Interviewer: This site on a NUDIX hydrolase from Staphylococcus pseudintermedius mixes oily side chains, exposed strand edges and charges. How does a minibinder cover the grease while satisfying the polar groups?

The target: MTEILNIYFKNKQYKGTMNRADVHKYSEWHETFQCIFTTKEYILLQERSALLSDYPGLLDVTVGGHIQSDENISDGTREIKEEMGLNIDFNRLEFLCTIPESINDKFIDNEFINIYTLELEDTELNNIRFNDGEVTELYKIKKTDFFLFSTNSIDN

The starting binder: LTLFGLRLRVEDDPRTGRRGRRTSANVDEAPSARLARPSPPADPETRRAWEAALRLFLAVIRR

Predicted starting complex, target first:
């Protein structure tokens, strides 16, 4: 079954639908979902495969994926179920922001990235299962360490 | 692009040579992490959006 995505003009007006391969081939603007899991003390980040051509071995948001044409943003919890094995009601997610990202280097990618956070109880970490192999490495990073790293990168 | 444009990498524990061995069932605690290389310049609008998003996220985790 081929994924069909909604595509948009850069001003976020609806343009139509297109299968995922063509969306990337023709560099159409489309929507993605990202979610960063936290606990009281930690941020959970996946490690990108060392075999990837872009950003190998770097830490990335906990889960992410494309929003299909028959979905709305609340169906982003499907990615959480598929990748992490958790059944999470959408009302537990906190919306952070939407980023319009345009990449133009060895390929062109145009995404409206919808970013959420999810605070888990420590006991819920034990329920994480990597169901579909999309994520195979997950690390918890202390919030205090992340804060230090990020402030060093922003201003100076 | 990933993680607000931050390029973080888990480092091995210098005492044991191991990566993130203290875990819950499927989650390892990293012994340390550091910025890898600076991100290449993004489109200025995209970069501003990432910086704003990161500041929002920092406010969330400080609560």
């Amino acid at each position: 079954m081929t994924e069909i995505l909604n595509i948009y003009f850069k001003n976020k007006q609806y343009k139509g639908t297109m299968n995922r391969a063509d969306v990337h081939k023709y560099s159409e603007w489309h929507e993605t979902f990202q979610c960063i899991f936290t606990t009281k003390e930690y941020i959970l980040l996946q490690e990108r495969s060392a075999l990837l051509s872009d950003y190998p071995g770097l830490l990335d948001v906990t889960v992410g994926g494309h929003i299909q044409s028959d979905e709305n943003i609340s169906d982003g919890t499907r990615e959480i179920k598929e990748e992490m094995g958790l059944n999470i009601d959408f009302n537990r997610l906190e919306f952070l922001c939407t980023i319009p990202e345009s990449i133009n280097d060895k390929f062109i990618d145009n995404e409206f990235i919808n970013i959420y956070t999810l605070e888990l109880e420590d006991t819920e970490l034990n329920n994480i299962r990597f169901n579909d192999g999309e994520v195979t490495e997950l690390y918890k990073i202390k919030k205090t360490d992340f804060f230090l790293f990020s402030t060093n990168s922003i201003d100076n | 692009l990933t993680l607000f444009g931050l390029r973080l990498r888990v480092e091995d524990d210098p005492r044991t040579g191991r990566r993130g061995r203290r875990t819950s069932a499927n989650v390892d605690e990293a012994p340390s992490a550091r910025l890898a290389r600076p991100s290449p310049p993004a489109d200025p609008e995209t970069r501003r959006a990432w910086e704003a998003a990161l500041r929002l996220f920092l406010a969330v985790i400080r609560r």

Designer: Each design alters the working design, the best so far, and replaces it only if predicted to bind better. All structures and binding effects come from computer prediction, not measurement.

Interviewer: Take L8D with A49L. Binder Leu8 pairs backbones with target Leu59 and contacts Leu59, Phe146 and Phe149; Ala49 grazes target Ile99 and Pro100.

Designer: The pair is expected to hurt. Leu49 reaches Ile99, but Asp8 has no stable partner and the binder shifts. A charge probably suits that oily patch poorly.

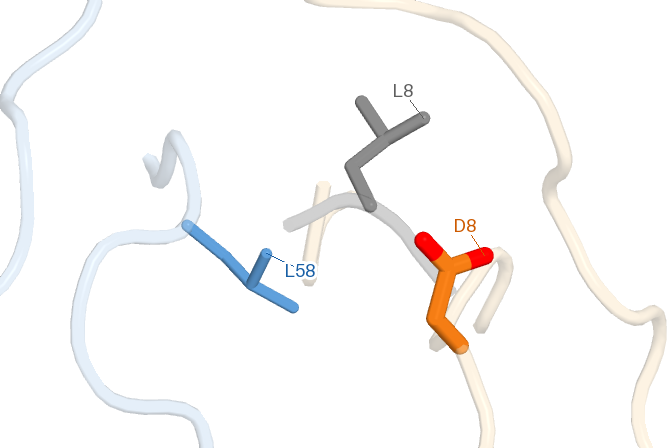
L8D near target Leu58, with the old binder overlaid on the new pose; old side chains are gray, new ones orange and target residues blue. In every panel, a dashed line is a polar contact in that particular model; some don't hold up in repeat predictions, and the text doesn't count them.

Interviewer: What about R55A and R63F? Binder Arg55 rests on target Ile154, and Arg63 forms a salt bridge with target Glu94.

Designer: Predicted affinity holds steady. Both contacts go, and Phe63 only brushes target Lys143, so neither seems essential.

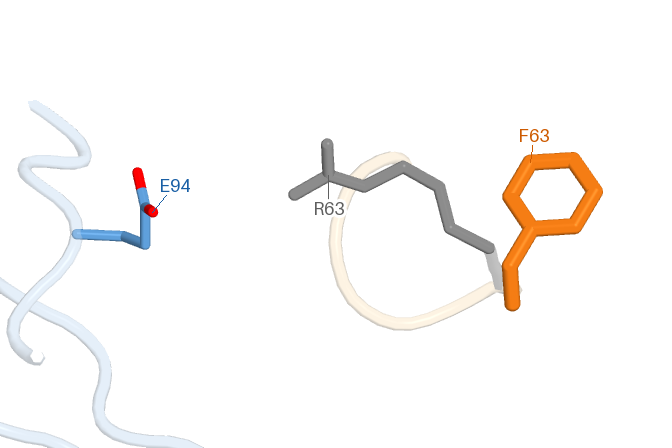
R63F beside target Glu94.

Interviewer: And L3A, E29F and E45Y? Binder Leu3 contacts target Leu45, Leu59 and Asp60; Glu29 hydrogen-bonds to target Tyr42; Glu45 skims target Lys10.

Designer: Predicted affinity falls. Ala3 keeps only Asp60, Phe29 trades Tyr42 for target Leu125, and Tyr45 grazes target Pro100. Lost nonpolar cover or the missing hydrogen bond could be responsible.

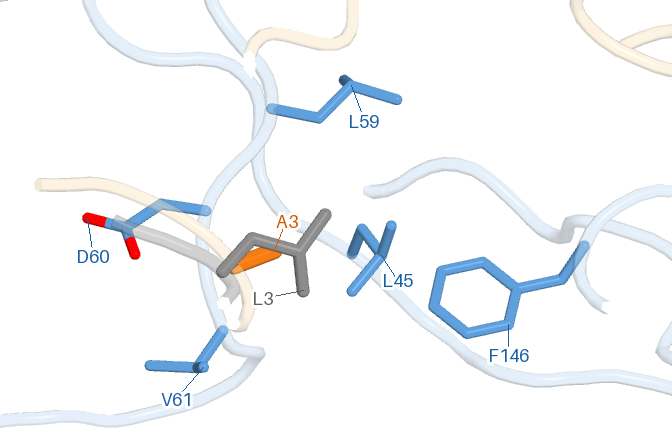
L3A with target Leu45, Leu59 and Asp60.

Interviewer: How about R9F with N26R? Binder Arg9 and Asn26 hydrogen-bond to the backbones of target Pro56 and Ile128, and lie against Leu58 and Phe130, respectively.

Designer: The predicted effect is neutral. Phe9 retains Leu58, while Arg26 makes only glancing contacts. Both hydrogen bonds appear dispensable, though new polar contacts elsewhere may compensate.

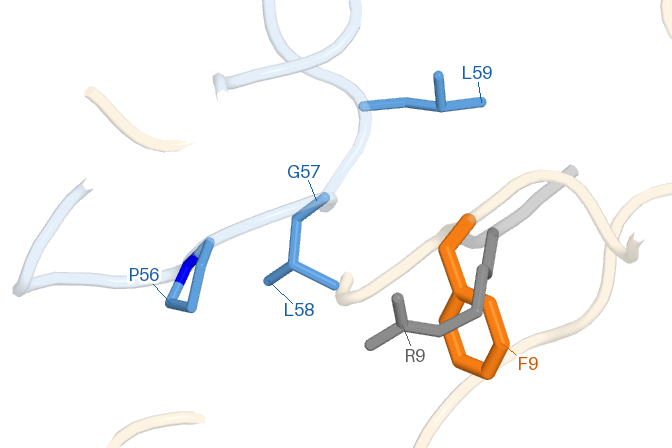
R9F among target Pro56, Gly57, Leu58 and Leu59.

Interviewer: Consider T2K, R7V and N26L. Binder Thr2 touches target Arg48 and Asp60, Arg7 lies on target Tyr55 and Leu58, and Asn26 bonds to target Ile128.

Designer: Binding is predicted to stay much the same. Lys2 forms salt bridges with target Glu101, Asp109 and Glu111, Leu26 lies along target Ile128 to Phe130, and Val7 loses Tyr55. Salt bridges may barely repay the cost of stripping water from charges.

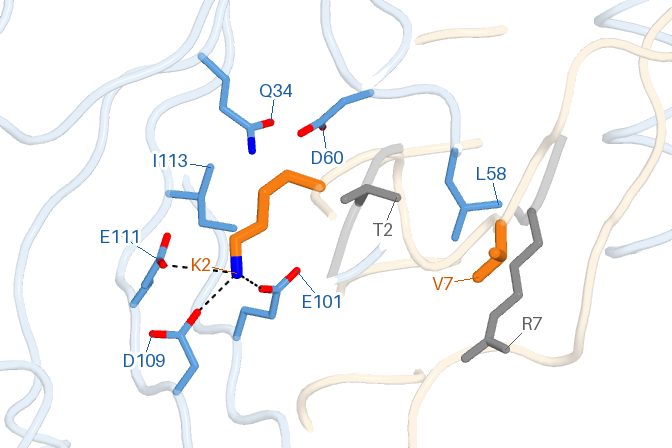
T2K and R7V with target Leu58, Glu101, Asp109 and Glu111.

Interviewer: What of A30M and L35F? Binder Ala30 pairs backbones with target Lys140, and Leu35 touches target Ser153.

Designer: Predicted affinity hardly moves. Met30 keeps the pairing and adds target Leu59, Tyr139 and Ile141; Phe35 adds target Phe149. But binder Leu8 loses Phe146 and Phe149, so the bulk may just redistribute packing.

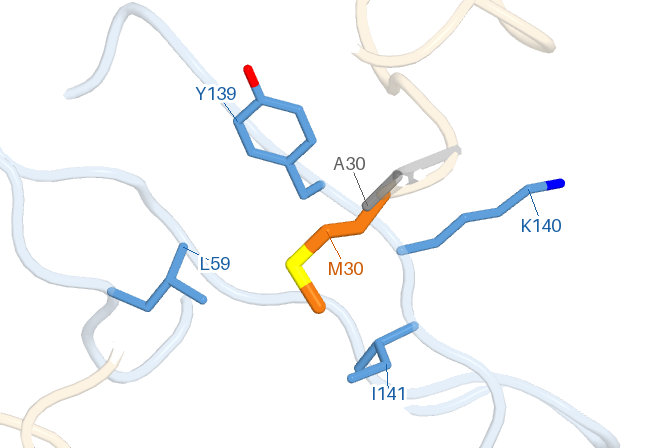
A30M with target Leu59, Tyr139, Lys140 and Ile141.

Interviewer: Now L8N, L54R and F57W. Binder Leu8 pairs with target Leu59; Leu54 covers target Phe146, Ser150 and Ile154; Phe57 nestles among target Ile36, Thr38, Ile43, Leu96, Thr117 and Phe146.

Designer: This design is predicted to bind worse. The pose shifts, and Asn8 loses the pairing despite bonding to target Tyr139. Arg54 bonds to Ser150's backbone but leaves Phe146, and Trp57 loses Leu96. No single change can be blamed, though polarity at position 8 again looks unsuitable.

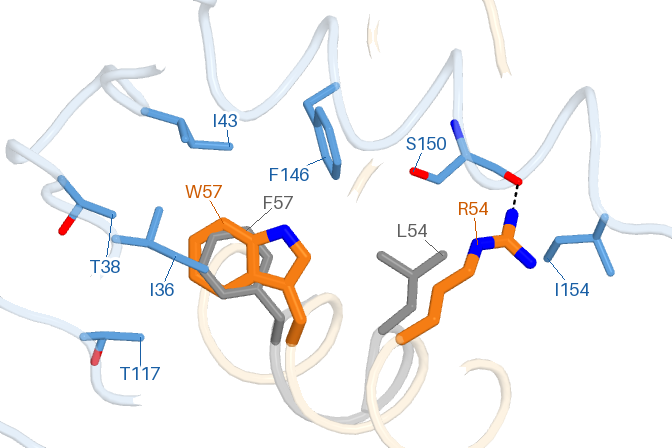
F57W and L54R with target Ile36, Ile43, Phe146 and Ser150.

Interviewer: What happens with A53L, V60W and I61V? In the binder's helix, Ala53 touches target Ile99, Val60 grazes target Glu94, Leu96 and Thr117, and Ile61 contacts target Ile43 and Lys143.

Designer: They are predicted to diminish binding. Leu53 and Trp60 touch more of the target, including Leu96 and Thr38 respectively, but binder Phe4 and Phe57 lose those same partners, and Val61 loses Ile43. The larger residues may crowd out well-seated neighbors.

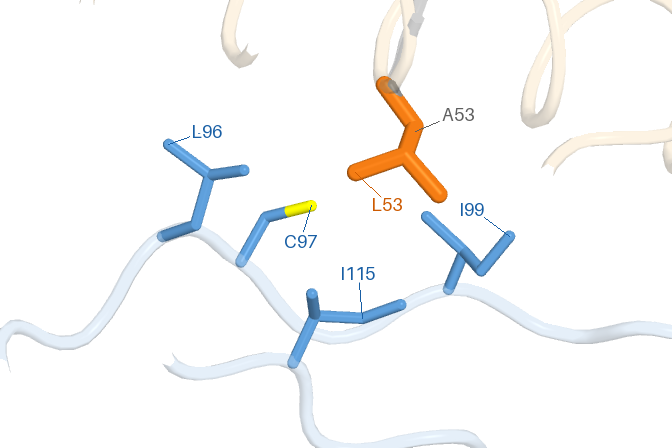
A53L with target Leu96, Cys97, Ile99 and Ile115.

Interviewer: And L6F with R7K? Binder Leu6 meets target Phe146 and Ser150, while Arg7 spans target Tyr55 and Leu58.

Designer: The pair is expected to make little difference. Phe6 moves to target Phe149 and Ser153, and Lys7 keeps only Leu58. One nonpolar contact apparently substitutes for another at position 6.

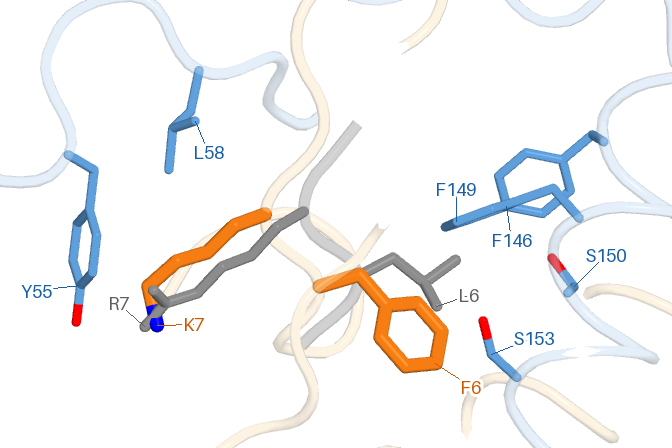
L6F and R7K with target Tyr55, Leu58, Phe146 and Phe149.

Interviewer: Take R7L with S24T. Binder Arg7 has those same partners, and Ser24 brushes target Leu125 and Asn126.

Designer: Predicted affinity rises, making this the working design. Leu7 holds both Tyr55 and Leu58, unlike valine or lysine, and binder Leu1 gains target Phe107 and Asp109. Thr24 still only brushes the surface. Leucine plausibly supplies enough reach without a charge, although its effect is not isolated.

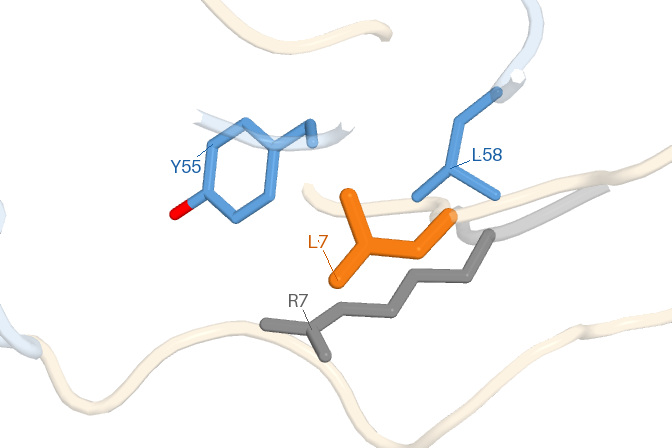
R7L against target Tyr55 and Leu58.

Interviewer: What about L1Q, A53L and I61L? Binder Leu1 contacts target Tyr55, Phe107 and Asp109; Ala53 touches target Ile99; Ile61 meets target Ile43, Lys143 and Phe147.

Designer: The predicted effect is strongly negative. No reliable pose emerges, so contacts cannot explain it. A53L again appears in a setback, but never alone.

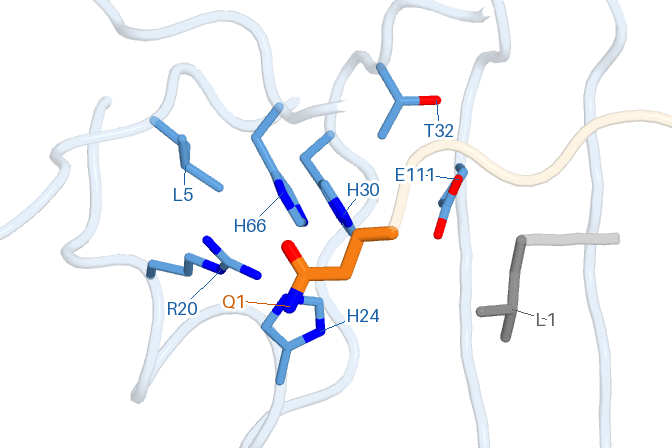
L1Q overlaid on the earlier design's pose, with target Arg20, His24, His30 and Glu111.

Interviewer: How do R9V and P40F fare? Binder Arg9 bonds to target Pro56 and touches Leu58; Pro40 rests on target Tyr55 and Ile103.

Designer: They are expected to hurt. Val9 keeps Leu58, Phe40 keeps both partners, and binder Leu1 loses Phe107 and Asp109. Since phenylalanine at position 9 also lacked the Pro56 bond and was tolerated, losing proline's rigidity may matter more.

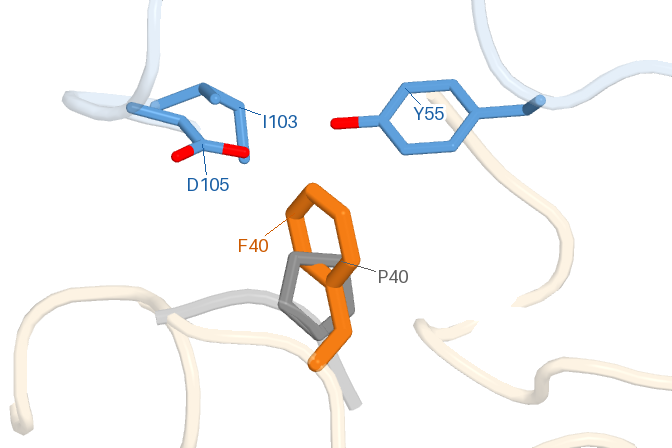
P40F with target Tyr55, Ile103 and Asp105.

Interviewer: Consider A25P, S32G and S39P, all in binder loops. Ala25 skims target Arg129, and neither serine has a lasting contact.

Designer: These are predicted to boost binding, and they join the working design. Pro25 merely grazes the target, while Gly32 and Pro39 make no stable contact. Contacts don't explain the gain; perhaps the prolines stiffen loops and glycine eases a turn.

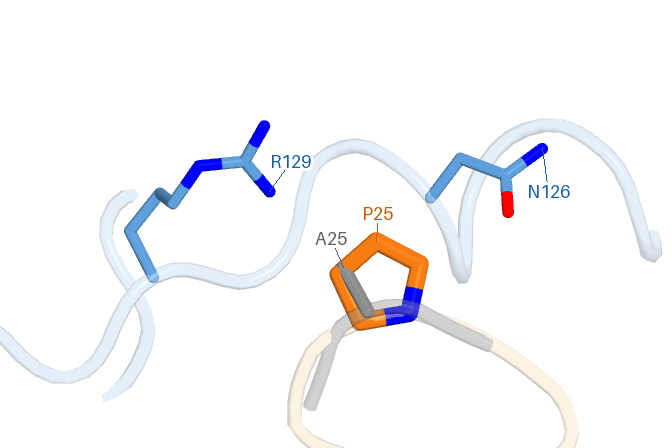
A25P near target Asn126 and Arg129.

Interviewer: And F4A with P25M? Binder Phe4 sits against target Ile36, Leu96 and Ile115; Pro25 brushes target Leu125, Asn126 and Arg129.

Designer: Predicted affinity falls sharply. Neither replacement holds a contact, and binder Leu3 loses target Leu45. Removing the ring probably leaves a hydrophobic hollow unfilled, though the loop may also miss its proline.

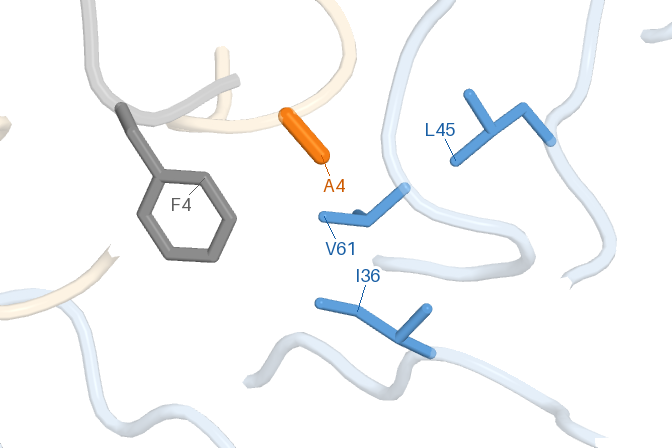
F4A with target Ile36, Leu45 and Val61, the old binder overlaid on the new pose.

Interviewer: What of P31L and L58T? Binder Pro31 grazes target Asp145, and binder Leu58 covers target Phe146, Phe147 and Ser150.

Designer: The predicted effect is positive, and both enter the working design. Leu31 has no lasting partner, Thr58 keeps only Phe147, and binder Leu35 gains target Phe149. A smaller residue might let the helix settle, but the contacts offer no clear explanation.

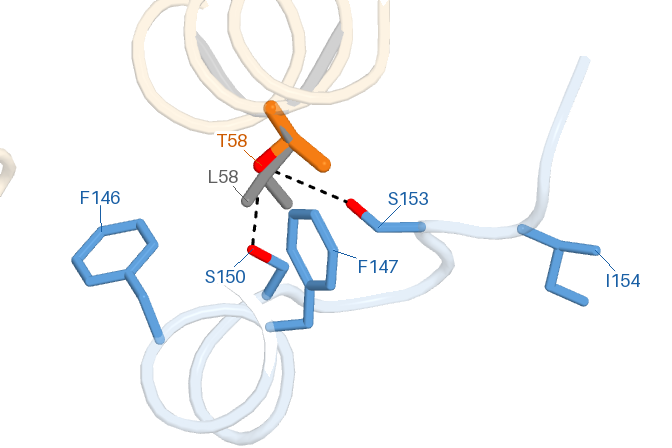
L58T with target Phe146, Phe147 and Ser150.

Interviewer: How about F4M with R9Q? Binder Phe4 contacts target Ile36, Leu96 and Ile115, and Arg9 lies on target Leu58.

Designer: This design is predicted to bind far worse. The pose changes, with Met4 on target Phe146 and Gln9 unengaged. Like alanine, methionine seems unable to replace the ring, though Gln9 may share the blame.

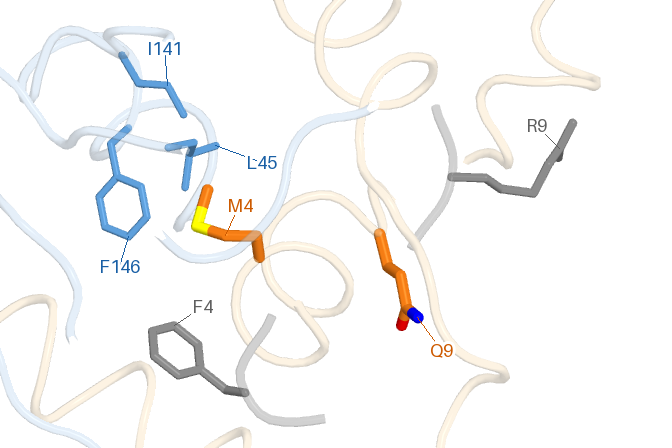
F4M and R9Q with target Leu45, Ile141 and Phe146, the old binder overlaid on the new pose.

Interviewer: Which design comes out best?

Designer: The one carrying R7L, S24T, A25P, P31L, S32G, S39P and L58T. It is predicted to bind far better than the start, with a confidently modelled interface.

Its sequence: LTLFGLLLRVEDDPRTGRRGRRTTPNVDEALGARLARPPPPADPETRRAWEAALRLFTAVIRR

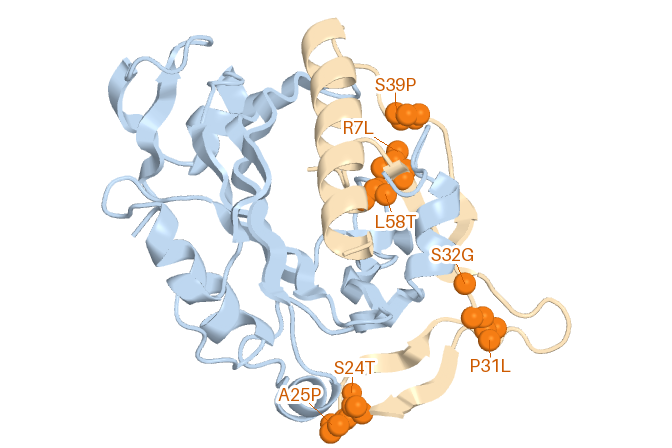
The final complex, with the target pale blue, the binder pale orange and side chains differing from the start as orange spheres.

Interviewer: So what does this target want?

Designer: The predictions favor a well-fitted nonpolar core, though grouped changes make individual credit uncertain. Binder Phe4 and Phe57 place rings against target Ile36 and Leu96, flanked by Leu3 on target Leu45 and Ile61 on target Ile43. Binder Leu7 covers target Tyr55 and Leu58, and Leu8 meets target Leu59 and Phe149. Backbone pairing runs from binder Leu8 to target Leu59, and from binder Asp28 and Ala30 to the strand containing target Lys140.

They also favor prolines at binder positions 25, 39 and 40, and a modest side chain at 58. They disfavor polar residues at 8, losing the ring at 4 and added bulk around 53 and 60. Extra salt bridges or contacts do not by themselves promise higher predicted affinity.